The starting design is an antibody Fv, a heavy-chain variable domain (HC) paired with a light-chain one (LC), set against a largely β-stranded surface of 30S ribosomal protein S17 from Hydroidolina. All structures here are predicted, and every verdict on binding is computed from them rather than measured. Residues are numbered sequentially along each chain, not by an antibody scheme.

Target: MSQFLGQVVGTKMQRTVKVCVNSLQLHPVILKYWNHKKIYFAHDAEEKCREGDLILIRQCRKLSKKKSYKVIDIVEAAPVQTADLKQATGISQSG

Starting design: VH: EVQLVESGGGLVQPGGSLRLSCAASGFDIIFYMIHWVRQAPGKGLEWVAAINVYDGRTYYADSVKGRFTISADTSKNTAYLQMNSLRAEDTAVYYCSRMLMLSESNVWGQGTLVTVSS VL: DIQMTQSPSSLSASVGDRVTITCRASQDIIRFLAWYQQKPGKAPKLLIYSATSLASGVPSRFSGSRSGTDFTLTISSLQPEDFATYYCQQRNSHPLTFGQGTKVEIK

The two are predicted to dock like this:
């Protein structure tokens, strides 16, 4: 049963959060580790997560077509400046 | 059963260094933040430092910034607090803890005493 | 930094009394507040998480409430084992600051 730490990037769906999970993976061609991002949809029954929250998700029985994960807990709450957090979760943009 | 066990406390002279360990069992620290909290004799609780073990991001209280370094070794399932340039006011019991926002799974160690005196 | 103003700093009470302890956050922390009980020589014990939720194994005489940035821990009928120091802690943003503590003493 798989478990991931990820950041909430969307809360628009009812009782569902969109979660971005970063993982370090070995690239099979260049043989170097690189950051791999994957999007998961997780059930948030009580709608307690906000965008930017660092959350723990765990695989569960398939709840819908795209939803096989549930929110276990919030590990770190989003900073007060959610807009800045959304911009900061991307790649470095500054020159 | 989830557990945290601190070690490495002791007597040290001002200006000295000490490294505390926080060994975790029953859970994988890579999925959590690990916190250090201290309590000087007869005083209240003071949050000291935290680490997001997965991405290595760290946070420090102003009172320890620049002197203390929090780290983790996922292969040993252990977090560390490296304390340098110790002062008398750093004398405290140091606890490590796993703190969660939406659940009762708040785990604390037993504490380890650090005494800084000449 | 979020300041947690806890009051009173100490109180004296008798077994059976209703005890109320308050914490005020200097800014909005939603429900990310915990209450702890600590006895001498022991690690803090979680009583209340998420402002109002009772931790496992904590007696039902303990309760937490929230009104905006004001948080209250209530002990409905104080028992001999409840004489301890109580702390609130905000867990909304780093540093995860504690209140100053409230020592509950026997009268």

CDR-H3 lies along the target strand at Asp73–Val75, hydrogen-bonding through its backbone. CDR-H1 and CDR-H2 cover a patch around target Leu5 and Leu56, while HC Arg57, HC Tyr59 and LC His94 converge on target Glu76. CDR-L1 faces the basic loop residues Lys48 and Arg50.

## Mutant 1: HC F31L/Y32S/S103N

HC Phe31 rests against target Gln3, Phe4 and Leu56, HC Tyr32 also meets Leu56, and HC Ser103 hydrogen-bonds to Asp73. Carrying these mutations, the binder is predicted to attach less firmly, and the parent sequence stays. The mutant has no reliable placement. Removing both rings from Leu56 may be responsible, but the three changes cannot be separated.

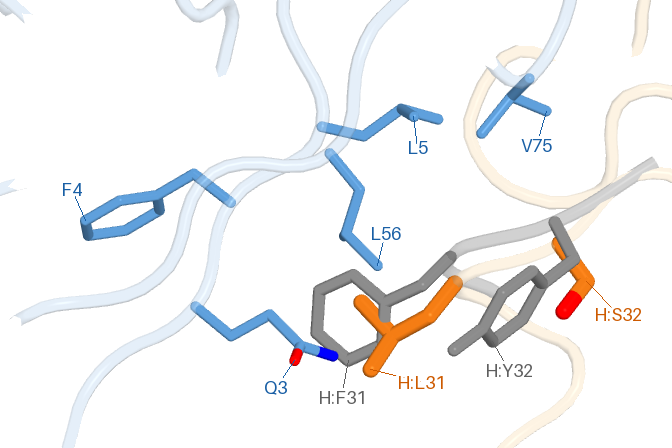
HC F31L/Y32S overlaid on the parent pose near target Gln3, Phe4 and Leu56, with old side chains gray, new ones orange and target residues blue. These views use one predicted model apiece and draw its polar contacts as dashes; a bond that most other predictions lack is treated as absent in the text.

## Mutant 2: HC Y32L

Here only the ring of HC Tyr32, which lies against target Leu56, is replaced. The predicted effect is to weaken binding greatly, and the mutation is dropped. No trustworthy pose emerges. Since leucine is also hydrophobic, the position probably needs the reach or flat shape of the ring.

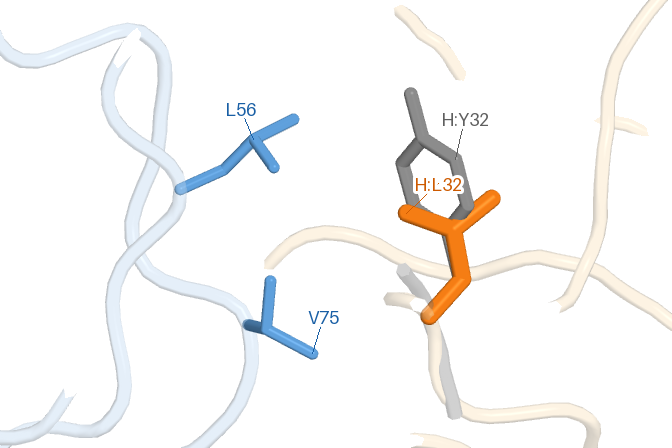
HC Y32L overlaid on the parent pose beside target Leu56 and Val75.

## Mutant 3: HC F31Q/Y54G, LC N92S

Alongside HC Phe31 on the Leu56 patch, HC Tyr54 contacts target Leu5 and Asn22 and hydrogen-bonds to the backbone of Asn22 and Ser23. LC Asn92 only grazes Arg50, Ala77 and Ala78. The mutant shows a large predicted loss of affinity and is set aside. Its position on the target is uncertain, plausibly because glutamine and glycine cannot replace two aromatic surfaces.

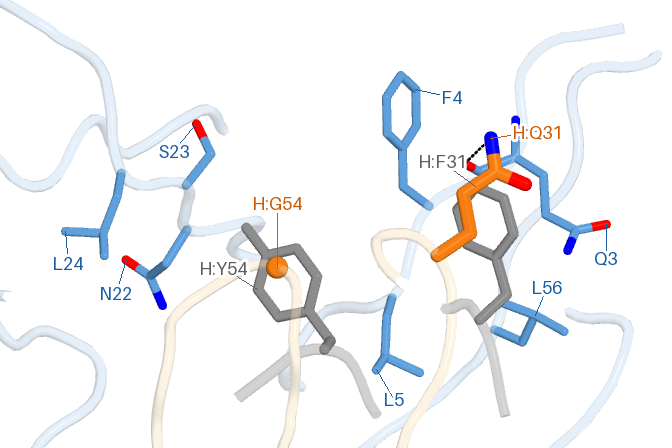
HC F31Q/Y54G near target Gln3, Leu5, Asn22 and Leu56.

## Mutant 4: HC Y59R

HC Tyr59 hydrogen-bonds to target Glu76. Arginine makes predicted binding little different, so the parent sequence is kept. HC Arg59 only brushes Glu76, while HC Tyr54 picks up contact with Ser23. An opposite charge nearby does not guarantee a salt bridge, and this glutamate already has one with HC Arg57.

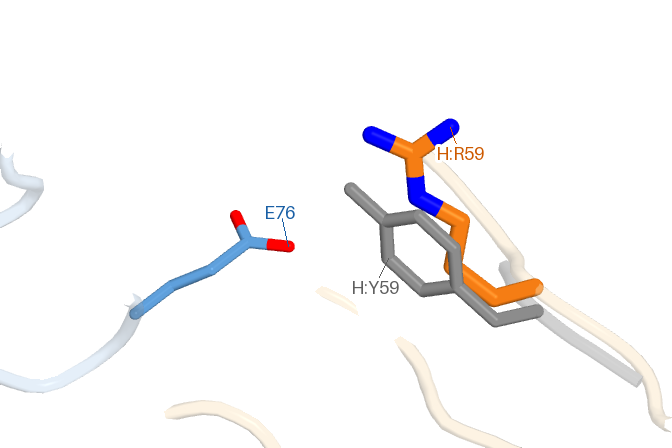
HC Y59R beside target Glu76.

## Mutant 5: LC R31F

LC Arg31 lies against target Lys48, bringing two positive charges close together. Compared with the parent sequence, the mutant has the predicted advantage, and R31F is carried forward. LC Phe31 retains the contact, HC Tyr59 settles against Glu76, and LC Ile30 reaches Val80. The ring probably relieves repulsion while offering a neutral surface to the lysine's long side chain.

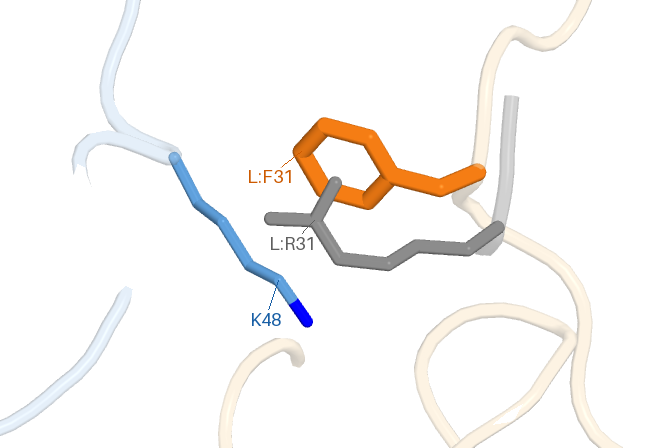
LC R31F beside target Lys48.

## Mutant 6: HC L102Y, LC F31L/S50N

HC Leu102 nestles against target Lys48, Asp73 and Ile74, with its backbone hydrogen-bonded to Asp73. LC Phe31 contacts Lys48, which LC Ser50 just skims. With these mutations the binder is expected to attach far less firmly, and none is retained. The model cannot place it with confidence. Tyrosine may crowd the leucine's site, although all three changes affect the surroundings of Lys48.

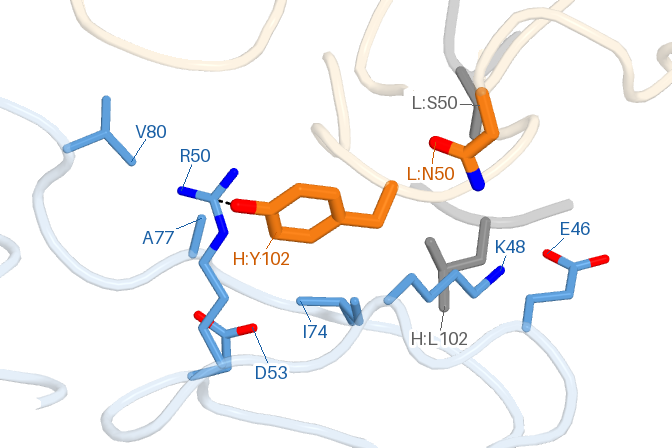
HC L102Y and LC S50N near target Glu46, Lys48 and Ile74.

## Mutant 7: LC S53N

LC Ser53, in CDR-L2, makes only glancing contact with target Lys48. The mutation leaves predicted binding much as it is, and the parent sequence stands. Asparagine is equally marginal there, suggesting that this position is too peripheral for a modest polar exchange to matter.

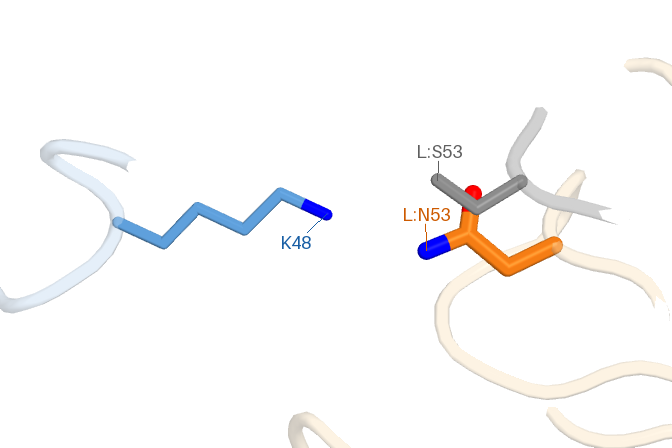
LC S53N near target Lys48.

## Mutant 8: HC Y54V/L102M, LC F31D

HC Tyr54 hydrogen-bonds to the backbone of target Asn22, HC Leu102 sits against Lys48, Asp73 and Ile74, and LC Phe31 covers Lys48. Predicted affinity falls sharply, and the mutant is discarded. No dependable pose remains. Aspartate could in principle pair with the lysine, but any such benefit may be outweighed by losing two rings and reshaping the CDR-H3 contact.

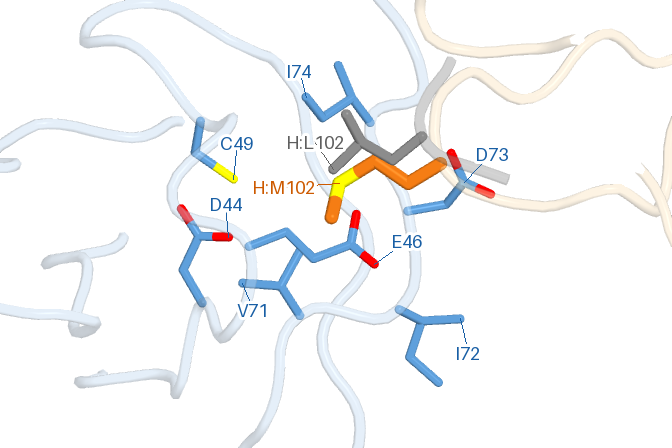
HC L102M near target Glu46, Asp73 and Ile74.

## Mutant 9: HC M101I, LC I30R/N92L

HC Met101 contacts target Ile74 and hydrogen-bonds through its backbone to Asp73 and Ile74. LC Ile30 touches Arg50 and Val80, while LC Asn92 skims Arg50 and the Ala77–Val80 stretch. Together the mutations make predicted binding stronger, and all three enter the parent sequence.

LC Arg30 hydrogen-bonds to the backbone of Lys48, though it also lies against the like-charged Arg50. HC Ile101 keeps only the bond to Asp73, and LC Leu92 grazes Ala77. Elsewhere, HC Asn52 gains a hydrogen bond to Glu76, HC Tyr54 meets Leu5 and LC Phe31 reaches Ile74, while HC Ser103 loses its bonds to Asp73. The gain may reflect a general resettling of the interface and cannot be assigned to one mutation.

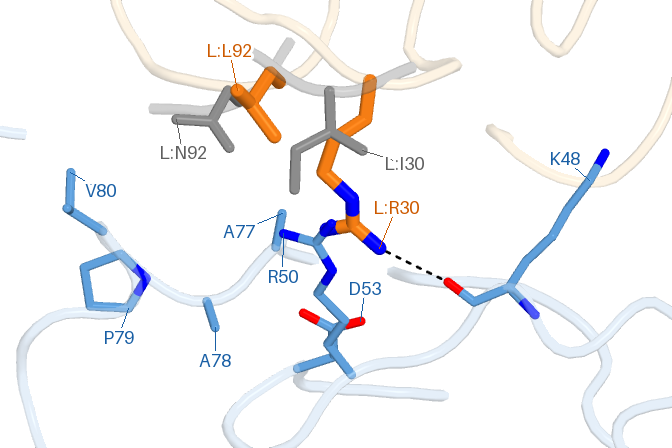
LC I30R/N92L near target Lys48, Arg50 and Ala77.

## Mutant 10: HC F31R/Y54T/L100G

HC Phe31 lies on target Gln3 and Leu56, HC Tyr54 on Leu5, and HC Leu100 against Asp73. The predicted comparison heavily favors the parent sequence, which is retained. The mutant finds no convincing pose. It likely gives up too much nonpolar surface, and glycine may also loosen CDR-H3.

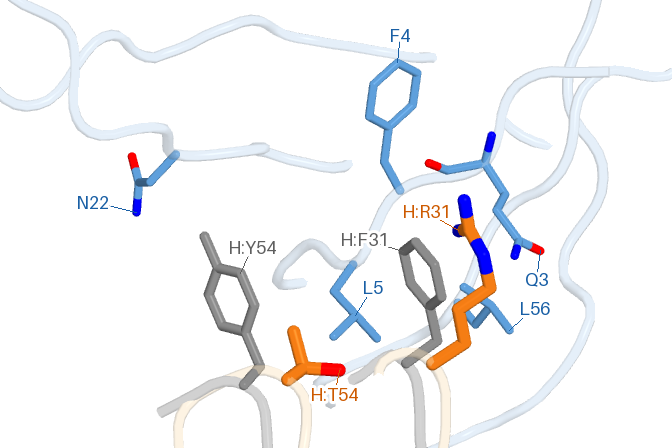
HC F31R/Y54T overlaid on the parent pose near target Gln3, Leu5 and Leu56.

## Mutant 11: HC F31L

This mutant changes only HC Phe31, the neighbor of target Gln3 and Leu56. Carrying leucine, the binder is predicted to hold less firmly, so phenylalanine stays. HC Leu31 still touches both residues and adds Leu5, so the contacts alone do not explain the loss. A broad ring may simply fit this surface more closely.

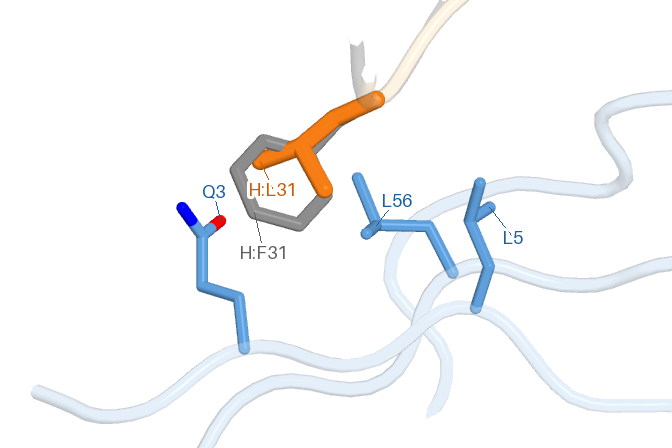
HC F31L beside target Gln3, Leu5 and Leu56.

## Mutant 12: LC L96Y

LC Leu96, in CDR-L3, has no consistent contact with the target. The mutation leaves modelled binding essentially unchanged and is not adopted. The longer tyrosine just reaches target Val75, apparently too lightly to contribute.

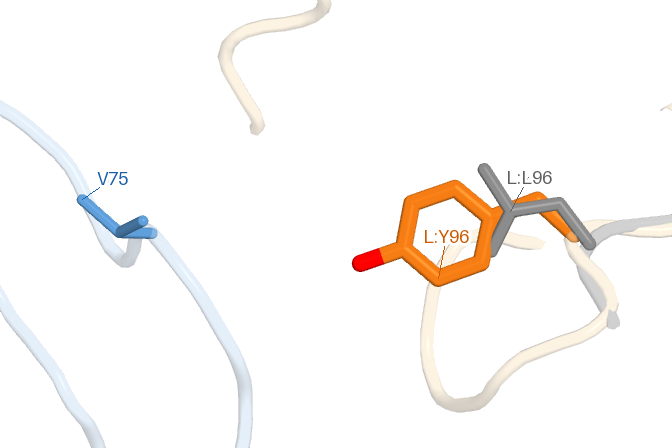
LC L96Y near target Val75.

## Mutant 13: HC F31Y, LC R30I/F32Y

HC Phe31 contacts target Gln3 and Leu56, LC Arg30 bonds to the Lys48 backbone beside Arg50, and LC Phe32 rests on Ile74 and Ala77. A large loss of affinity is predicted, and the parent sequence is unchanged. The binding mode becomes uncertain. Isoleucine cannot make the arginine's side-chain hydrogen bond, and either new hydroxyl might be awkward against a nonpolar surface.

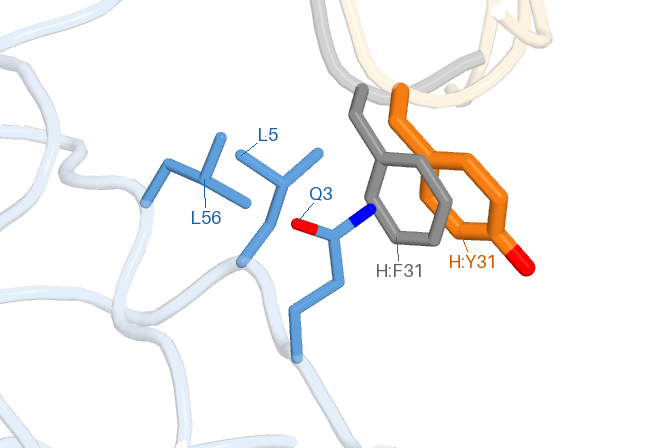
HC F31Y overlaid on the parent pose beside target Gln3, Leu5 and Leu56.

## Mutant 14: HC L100Y

HC Leu100 lies against target Asp73. Tyrosine makes predicted binding weaker and is rejected. It keeps that contact and extends to Ile72, but HC Tyr59 no longer sits snugly against Glu76. The extra bulk may shift the Fv enough to disturb the fit farther along the strand.

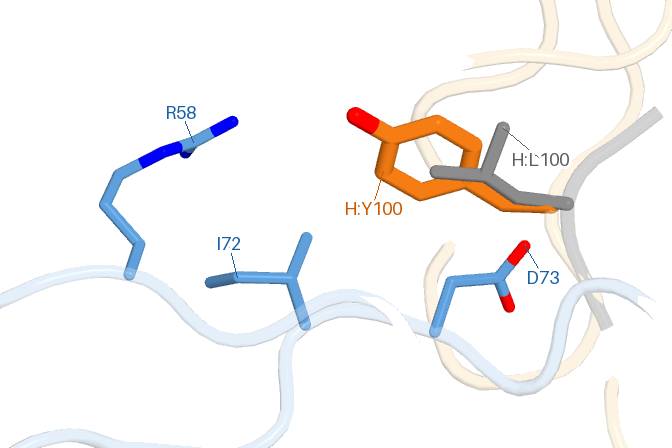
HC L100Y near target Arg58, Ile72 and Asp73.

## Mutant 15: HC D55L

HC Asp55, in CDR-H2, has no persistent target contact. Against the parent sequence, the mutant comes out ahead in predicted binding, and D55L is carried forward. HC Leu55 only lightly touches target Leu54 and Glu76, which hardly explains the gain. Removing a negative charge near a glutamate and a nonpolar side chain may matter more.

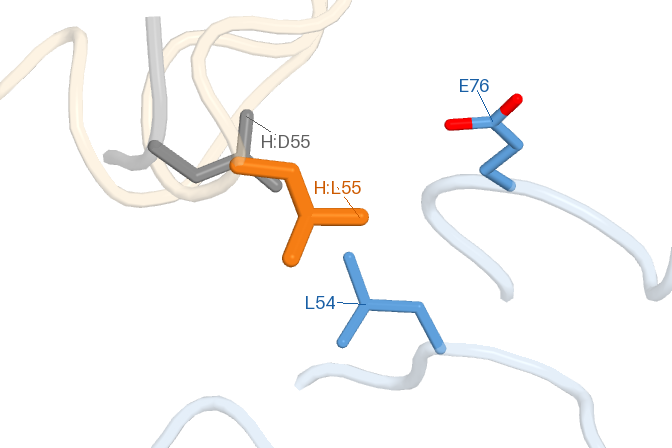
HC D55L near target Leu54 and Glu76.

## Mutant 16: HC S103N, LC F32Y/S53N

HC Ser103 now only grazes target Asp73, LC Phe32 rests on Ile74 and Ala77, and LC Ser53 makes no regular contact. With these mutations the binder is expected to attach about as firmly, and the parent sequence remains.

HC Asn103 skims Ile72 and Asp73, and LC Asn53 skims Glu46 and Lys48. LC Tyr32 keeps Ala77 but loses Ile74, and HC Tyr54 loses its bond to Asn22. Since LC F32Y is tolerated here, the loss in mutant 13 more likely involves HC F31Y or LC R30I, although the backgrounds differ.

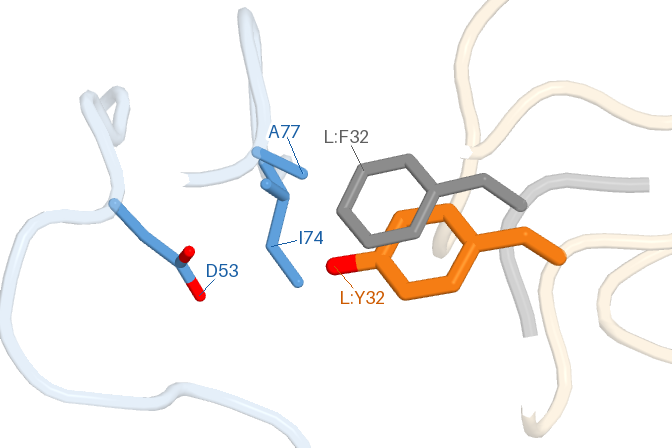
LC F32Y near target Asp53, Ile74 and Ala77.

## The resulting design

The best design overall is mutant 15, which carries HC D55L/M101I and LC I30R/R31F/N92L. Its interface is modelled with confidence, and it is predicted to bind far better than the starting design.

Final design: VH: EVQLVESGGGLVQPGGSLRLSCAASGFDIIFYMIHWVRQAPGKGLEWVAAINVYLGRTYYADSVKGRFTISADTSKNTAYLQMNSLRAEDTAVYYCSRMLILSESNVWGQGTLVTVSS VL: DIQMTQSPSSLSASVGDRVTITCRASQDIRFFLAWYQQKPGKAPKLLIYSATSLASGVPSRFSGSRSGTDFTLTISSLQPEDFATYYCQQRLSHPLTFGQGTKVEIK

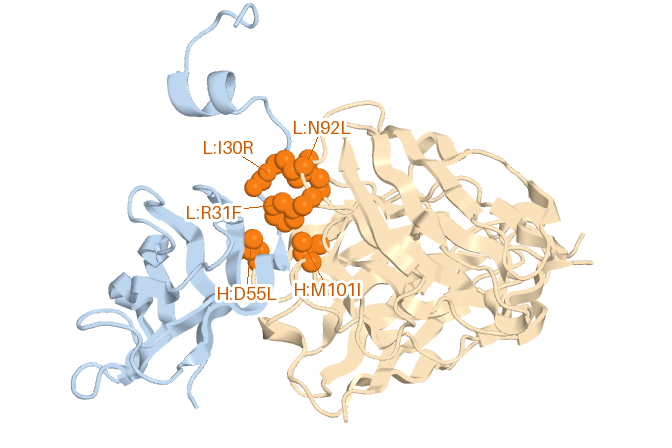
The final complex, with the target pale blue, the binder pale orange and side chains that differ from the start as orange spheres.

## What the target wants

The predictions favor aromatic rings on the patch formed by target Gln3, Leu5 and Leu56. HC Phe31 and HC Tyr32 each outperform leucine in a single mutant. HC Tyr54 covers Leu5 and bonds to the Asn22 backbone, and every replacement fares badly, though always alongside other mutations.

Along target Asp73 and Ile74, the models favor aliphatic side chains at HC Leu100, Ile101 and Leu102, with the latter two hydrogen-bonding to Asp73 through their backbones. LC Phe32 covers Ile74 and Ala77. Target Glu76 is served by the neutral hydrogen-bond donors HC Asn52 and Tyr59, and leucine is preferred to aspartate nearby at HC 55.

At the basic loop, placement appears to matter as much as charge. Phenylalanine is favored over arginine at LC 31, against the Lys48 side chain, yet LC Arg30 is accommodated near Arg50 while bonding to the Lys48 backbone.

The predictions argue against removing the CDR-H1 rings, enlarging HC Leu100 to tyrosine, or changing several central contacts at once. The substitutions tried at LC 53, LC 96 and HC 59 bring no clear predicted benefit.